Designing a minibinder for a pentapeptide repeat protein

The starting design is a 64-residue minibinder that lays four strands across a surface of loops on its target, a pentapeptide repeat-containing protein from Cyclobacterium.

Target sequence: MSGESFQKELFDQINYSESRMTGESYDNCKFTGCDFSNSDLRRIEFIDCLFVNCNFSLTNIADTAFKSVGFEQCKIMGIDFGKCDDFLFAASFTGCNLDYSIFHGKNLKKIKFDHCSLKDVDFSNADLTLAIFDSCDLLAASFFKTILEKADFRTAYNYSFDPENNKVKKAKFSVTGLPGLLSKYNLDVEY

Starting binder: DSDDDEVLGARLFRKYTNEGNPRFHLIFLIRDADGHRFLLVITIDIDLADNNKPTIRVRIAPLD

The two are predicted to dock like this:
């Protein structure tokens, strides 16, 4: 039994790295300026929630449910999304720093990353069909055995991966980004 | 000095490079003497095709 359920609440400037969350379910809630860093969110459910200016770095999200959740201007570094609950997982990210995070094996069809830092993020074995990387920094991000059909990289930058190790049918690239698909040849490219 | 910094948490991640080589991130969340927080990230790549040669990178990522 028994964690609390919260609906349509605003949680502002709360330091959850020092205060445990009391709820097990949050529906249509907004979190602004909250600090979840190094906290334990295991088995908490977030439905239709919005996180603005929150810090999730090194948060434990094992079996955490994110169902139609928005992240805006959040620090989400070193988070293993492969450990969260897969049922109805849906998230969007705008202006977030996701560096060192893991999406290994995750279903991310149609996900949107907008103006995000995605440095050293692991997308290996993920399904990114129709995903959008709008103005995202993908330096050292891993795409290995990844489904990228119709994924949109036209405004993304710093990516480097081998198309032959991925499924890239109809993926969209800018011309200036194409050398990132040839990195295995160690070409000397002049612009 | 080293006694003023506090390690608040640590994580070890194993992942793979684009070439399928092992990559490890050892990540520490640290509070410095002024109370500011940062991540210290140690990345180790293992080159399976070159006798398991390690390459090590260190980065600091501020949080505050």
């Amino acid at each position: 039994m028994s964690g609390e359920s919260f609906q349509k609440e605003l949680f502002d400037q709360i330091n959850y790295s020092e205060s445990r969350m009391t709820g097990e379910s949050y529906d249509n809630c907004k979190f602004t300026g909250c600090d979840f860093s190094n906290s334990d969110l295991r088995r908490i459910e977030f439905i239709d929630c919005l996180f603005v200016n929150c810090n999730f770095s090194l948060t434990n999200i094992a079996d955490t449910a994110f169902k139609s959740v928005g992240f805006e201007q959040c620090k989400i570094m070193g988070i293993d999304f492969g450990k969260c609950d897969d049922f109805l997982f849906a998230a969007s990210f705008t202006g977030c720093n996701l560096d060192y995070s893991i999406f290994h094996g995750k279903n991310l069809k149609k996900i949107k990353f907008d103006h995000c830092s995605l440095k050293d993020v692991d997308f290996s074995n993920a399904d990114l069909t129709l995903a959008i990387f709008d103005s995202c920094d993908l330096l050292a991000a891993s795409f290995f055995k990844t489904i990228l059909e119709k994924a949109d990289f036209r405004t993304a930058y710093n990516y480097s991966f081998d198309p032959e190790n991925n499924k890239v049918k109809k993926a969209k690239f800018s011309v200036t980004g194409l050398p990132g698909l040839l990195s295995k040849y160690n070409l000397d490219v002049e612009y | 000095d080293s006694d003023d910094d506090e390690v608040l948490g640590a994580r070890l991640f194993r992942k793979y490079t684009n070439e399928g080589n092992p990559r490890f991130h050892l990540i520490f969340l640290i509070r410095d003497a002024d109370g500011h927080r940062f991540l210290l990230v140690i990345t180790i790549d293992i080159d399976l095709a070159d006798n398991n040669k390690p390459t090590i990178r260190v980065r600091i990522a501020p949080l505050d």

The binder's first strand and the following loop make hydrogen bonds along the target, from N38 to S160. Binder I27, L39, V41 and A61 cover a largely nonpolar patch formed by target L58, M77 and Y100. Binder R23 and R57 form salt bridges with target D120, and binder R37 forms another with target D35.

All structures and changes in binding described here come from computation, and none has been measured. Each trial edits the best design so far, the incumbent, and is compared with it.

1. What does L63H do in the binder's terminal loop? Prediction: affinity stays about the same. Histidine keeps the backbone hydrogen bond to target K75 and trades leucine's packing against target S57 for hydrogen bonds to S37 and N55. Elsewhere, binder K15 gains a salt bridge to target D120 while binder R57 loses one. Gains and losses may cancel, and the starting design remains the incumbent.

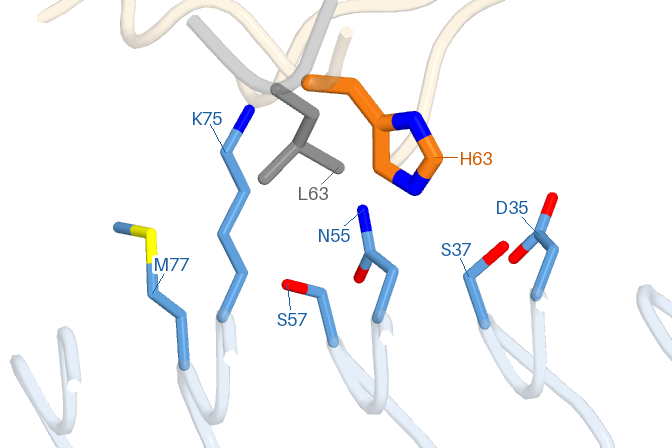
L63H near target S37, N55, S57 and K75, with the old side chain gray, the new one orange and target residues blue. Each close-up shows one of several predicted models, with close polar atoms joined by dashes; the text goes by what most predictions agree on, which may be fewer bonds.

2. How does L8T fare in the first strand? Prediction: the score does not separate it from the incumbent, which stays. Leucine and threonine both bond to target N38 through their backbone, so a smaller, more polar side chain can leave that contact intact.

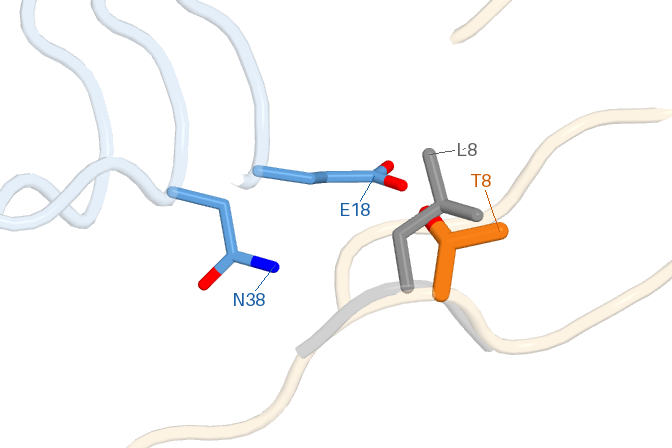
L8T with target E18 and N38.

3. What follows from R37G in the third strand? Prediction: the edit is expected to weaken binding and is dropped. Arginine pairs with target D35 and hydrogen-bonds to target S37. With glycine, the binder cannot be placed reliably, so there are no new contacts to compare. Glycine's flexibility may unsettle the strand, and the result need not mean that arginine's contacts are essential.

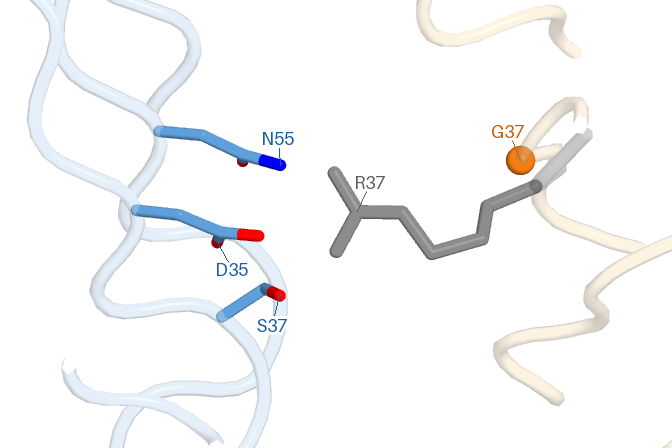
R37G with target D35, S37 and N55.

4. Back in the first strand, what about L8V? Prediction: computed affinity is essentially unchanged, and leucine stays. Valine preserves the backbone hydrogen bond to target N38, as threonine does. With three side chains giving similar results, this position appears to contribute mainly through its backbone.

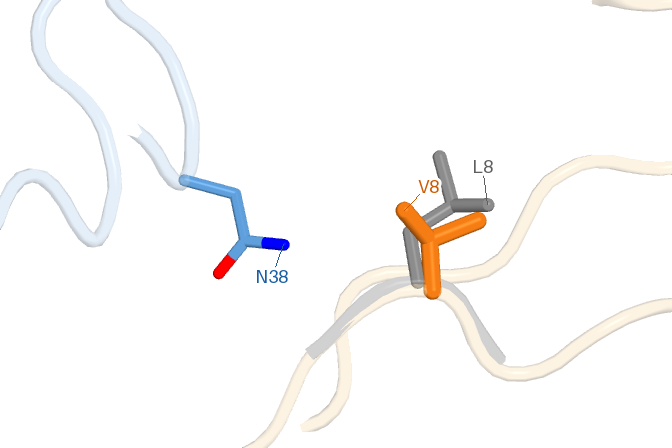
L8V beside target N38.

5. How does the third strand take V41R? Prediction: this design is inferior by the score and is set aside. Valine rests against the ring of target Y100, whereas the arginine variant yields no dependable model of the complex. A long, charged side chain plausibly fits poorly where a compact, nonpolar one sits, even with acidic target D120 nearby.

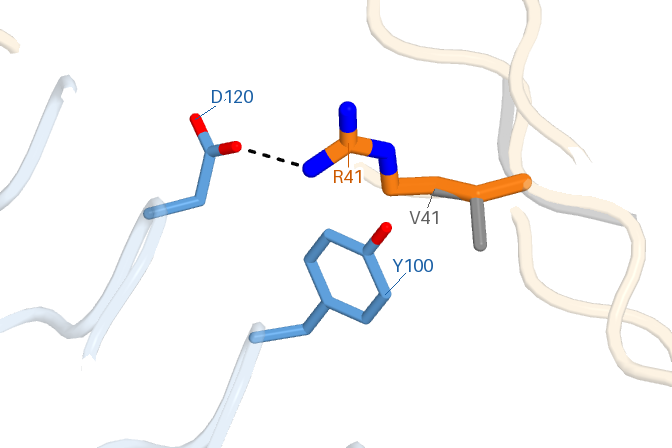
V41R with target Y100 and D120.

6. Does R11M, in the first strand, change anything? Prediction: binding is expected to stay much the same, and the edit is not kept. Methionine lies against target L58 as arginine does, but cannot donate the hydrogen bond to its backbone. Binder R23 also loses its bond to the backbone of target A140. Packing alone seems sufficient at position 11 in this design.

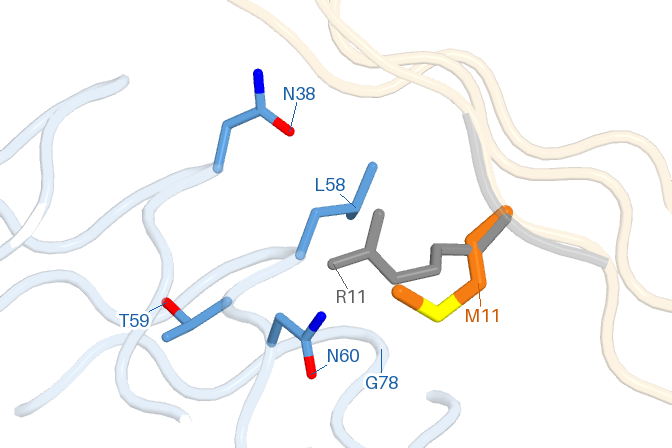
R11M among target L58, T59, N60 and G78.

7. What comes of K15L/L63R, which edits the first strand and the terminal loop together? Prediction: modelled affinity is lower, so neither edit is retained. Binder L15 still touches target D122 but lacks lysine's hydrogen bond to the D120 backbone. Binder R63 finds no lasting partner, giving up target S57 and K75. New backbone bonds from binder T17 and N18 to target S142 apparently fail to compensate. Either edit, or both, could be responsible.

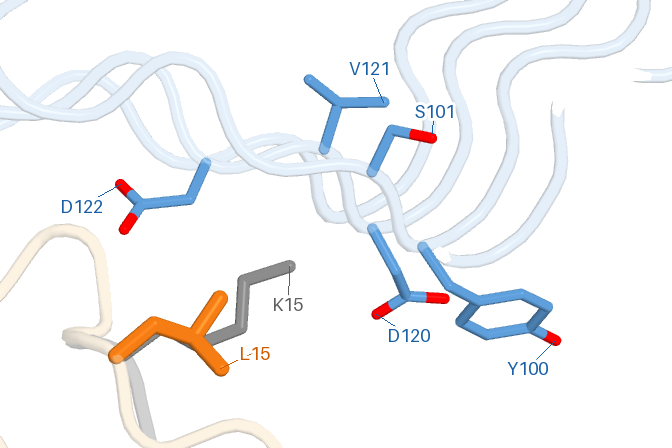
The K15L edit with target Y100, D120 and D122.

8. What is the effect of N18S, in the loop after the first strand? Prediction: the edit is expected to strengthen binding, and this design becomes the incumbent. Serine makes the same hydrogen bonds as asparagine, to the backbones of target A141, F143 and S160, and stays against F161. Only the packing against target S142 disappears. A small hydroxyl side chain may fit this stretch of backbone more easily, though no added contact explains the gain.

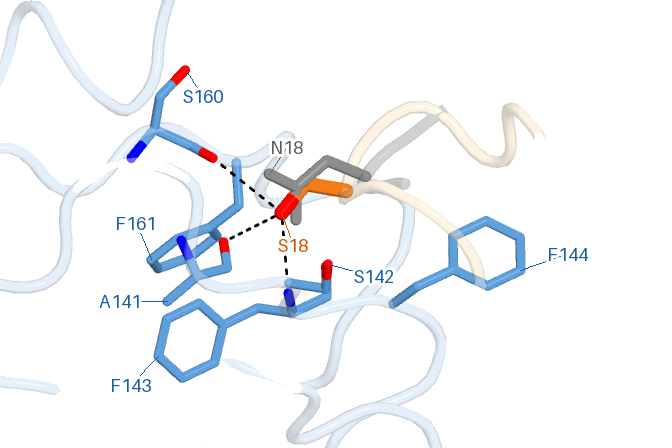
N18S with target A141, S142, F143, S160 and F161.

9. With S18 in place, how does K15A fare in the first strand? Prediction: computed affinity is higher, and K15A is carried forward. Alanine gives up the hydrogen bond to the backbone of target D120 but still meets I102 and D122. Nearby, binder F13 gains contact with target L58 and D80, and binder Y16 with target H104. Trimming the long lysine may let the strand settle more closely.

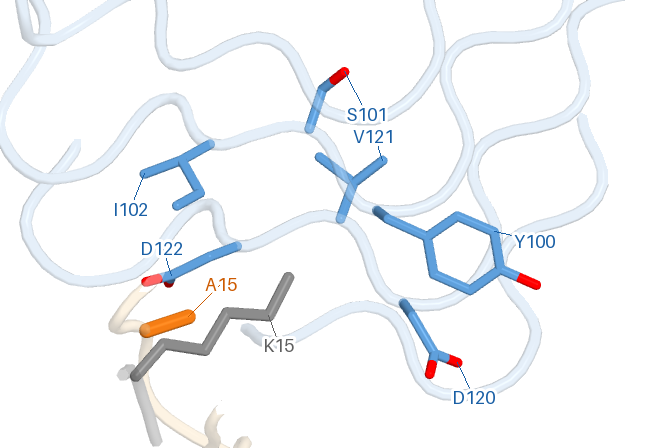
K15A with target I102, D120 and D122.

10. What does the terminal loop edit L63H do in this newer incumbent? Prediction: it is now expected to weaken binding, and leucine stays. Histidine again exchanges packing against target S57 for bonds to N55 and keeps the link to K75, while binder L29 again leaves target N38. This time there is no bond to target S37, and no lysine at binder position 15 to gain contacts. Those differences may explain why the same edit is neutral in trial 1.

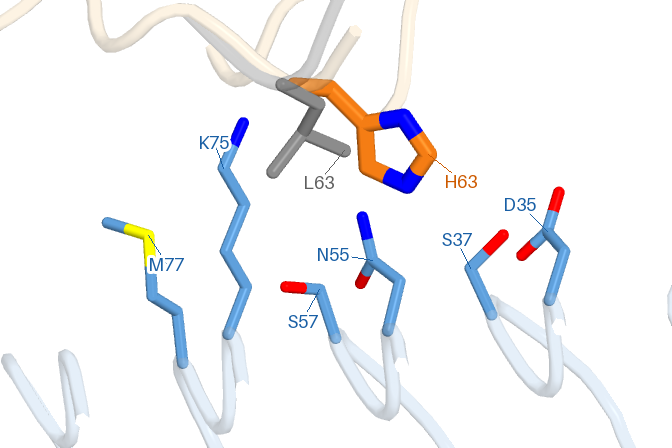
L63H with target S37, N55, S57 and K75.

11. And L63I at the same position? Prediction: it is level with the incumbent by the score and is not adopted. Isoleucine loses the contact with target S57, but its backbone bonds to N55 as well as K75. This looks like an even exchange between two similar nonpolar residues.

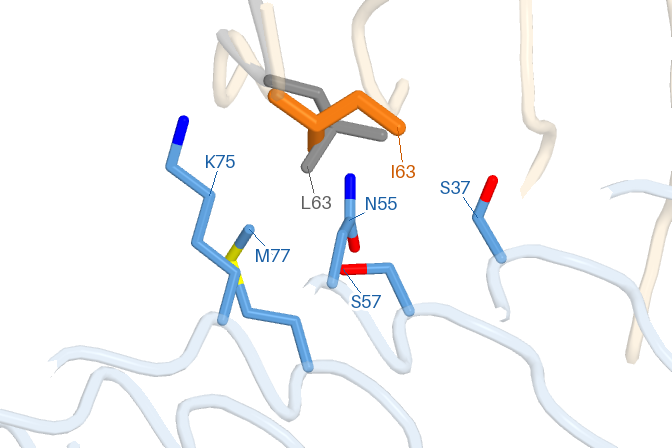
L63I with target N55, S57 and K75.

12. What happens when F13S/Y16I replaces two aromatic residues in the first strand? Prediction: the pair is superior by the score, and both edits join the incumbent. Phenylalanine spans target L58, G78, D80 and I102, whereas serine only grazes I102. Isoleucine keeps tyrosine's backbone bonds to target D122 and S142, with its side chain against S124 instead of H104. Binder R11 gains bonds to the backbones of target T59 and G78, and the backbone of binder T17 bonds to target S142, although binder I27 and L29 lose some packing. Less bulk may allow better hydrogen bonding along the strand, but neither edit can be credited alone.

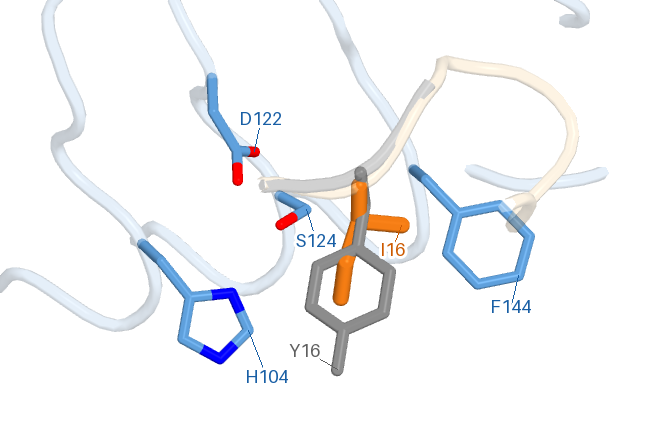
The Y16I edit with target H104, D122, S124 and F144.

13. Does E19D matter, in the loop after the first strand? Prediction: modelled affinity hardly moves, and glutamate stays. Both acidic residues merely brush target F144, so shortening the side chain alters little at the interface.

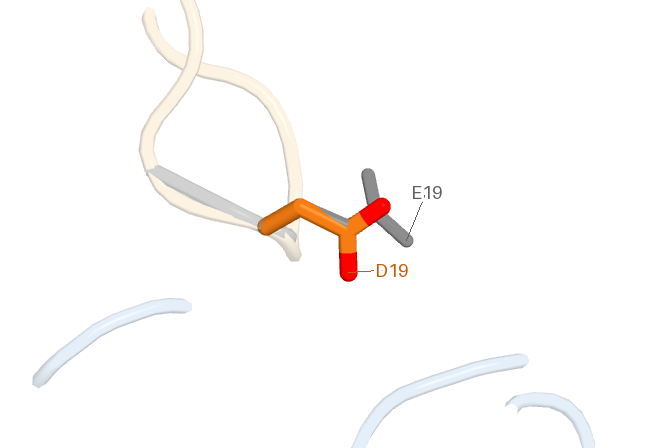
E19D, with no target residue near enough to be drawn.

14. How does the design respond to I16P/S18N, where the first strand runs into that loop? Prediction: computed affinity is lower, and the pair is discarded. Proline touches target S124 and F144 and keeps the bond to S142, but loses the backbone bond to D122, consistent with its lack of an amide hydrogen. Asparagine gains bonds to target S160 and N165 and loses serine's bond to S142. Binder A15 also parts from target I102, and binder T17 from target S142. Proline may distort the strand, but this trial also reverses the favorable edit of trial 8, so the cause cannot be isolated.

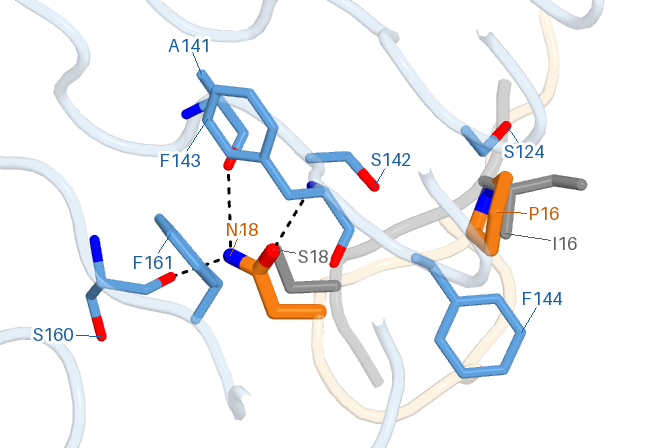
I16P/S18N with target S124, S142, F144, S160 and F161.

15. What does E19Y bring to the same loop? Prediction: binding is expected to be about as strong as before, and the incumbent stands. Tyrosine reaches beyond target F144 toward S160, S183 and K184, but only skims each of them. Position 19 appears too peripheral for these changes of size or charge to count.

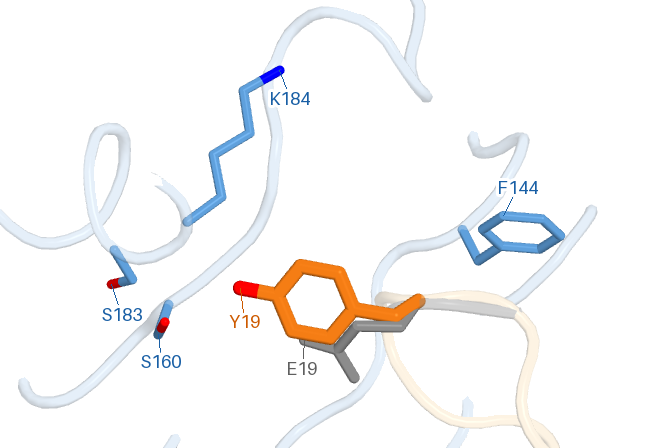
E19Y with target F144, S160, S183 and K184.

16. What is the result of R37P in the third strand? Prediction: the two designs are comparable by the score, and arginine stays. Proline loses the salt bridge to target D35 and the hydrogen bond to S37, with no stable contact in their place. Those interactions therefore seem dispensable in this incumbent. The glycine result in trial 3 may reflect flexibility, or a greater reliance on R37 in the starting design.

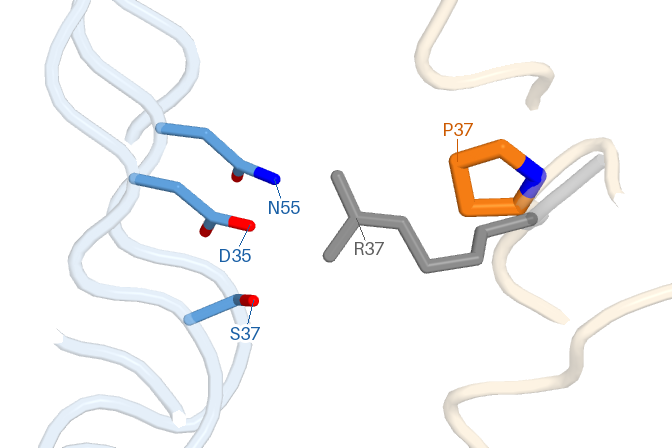
R37P with target D35, S37 and N55.

The best design overall is the one from trial 12, carrying F13S/K15A/Y16I/N18S. Its predicted affinity is far higher than that of the starting design, and its interface is modelled with confidence.

Final binder: DSDDDEVLGARLSRAITSEGNPRFHLIFLIRDADGHRFLLVITIDIDLADNNKPTIRVRIAPLD

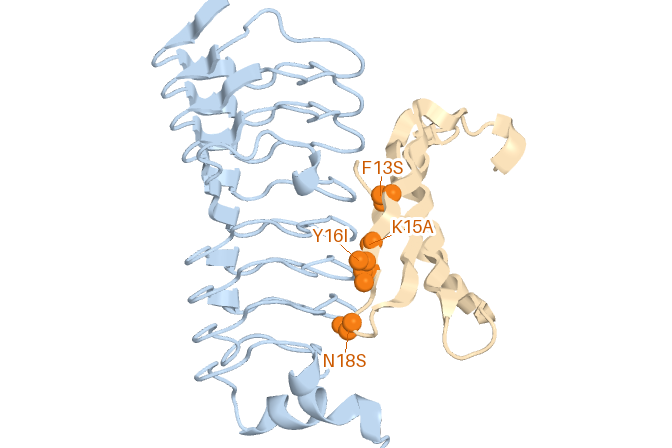
The whole final complex, with the target pale blue, the binder pale orange and the side chains that differ from the start as orange spheres.

What, then, does this target want from a binder? The predictions favor a first strand with modest side chains and good hydrogen bonding to the target's loops. That means alanine at binder position 15, against target I102 and D122, and serine at 18, bonding to the backbones of target A141 and F143. Serine at 13 and isoleucine at 16 are favored as a pair over the original aromatics. The backbone of binder residues 16 to 18 holds target S142, and that of residue 16 also holds D122.

Across the other strands, the favored design keeps nonpolar side chains on the target's nonpolar patch: binder I27 and L29 on L58, L39 and A61 on M77, and V41 on Y100. Binder H25 also meets target Y100, while binder R23, R57 and R59 pair with target D120. Of these positions only 41 is tested, so the case for the others rests on the modelled structure.

The predictions tolerate the edits tried at binder positions 8, 11 and 19, and accept leucine or isoleucine at 63. They disfavor arginine at 41, glycine at 37, histidine at 63 once A15 and S18 are present, and the pairs K15L/L63R and I16P/S18N. Every edit carried forward makes a side chain smaller in or just after the first strand, which suggests that a close fit matters more there than bulk.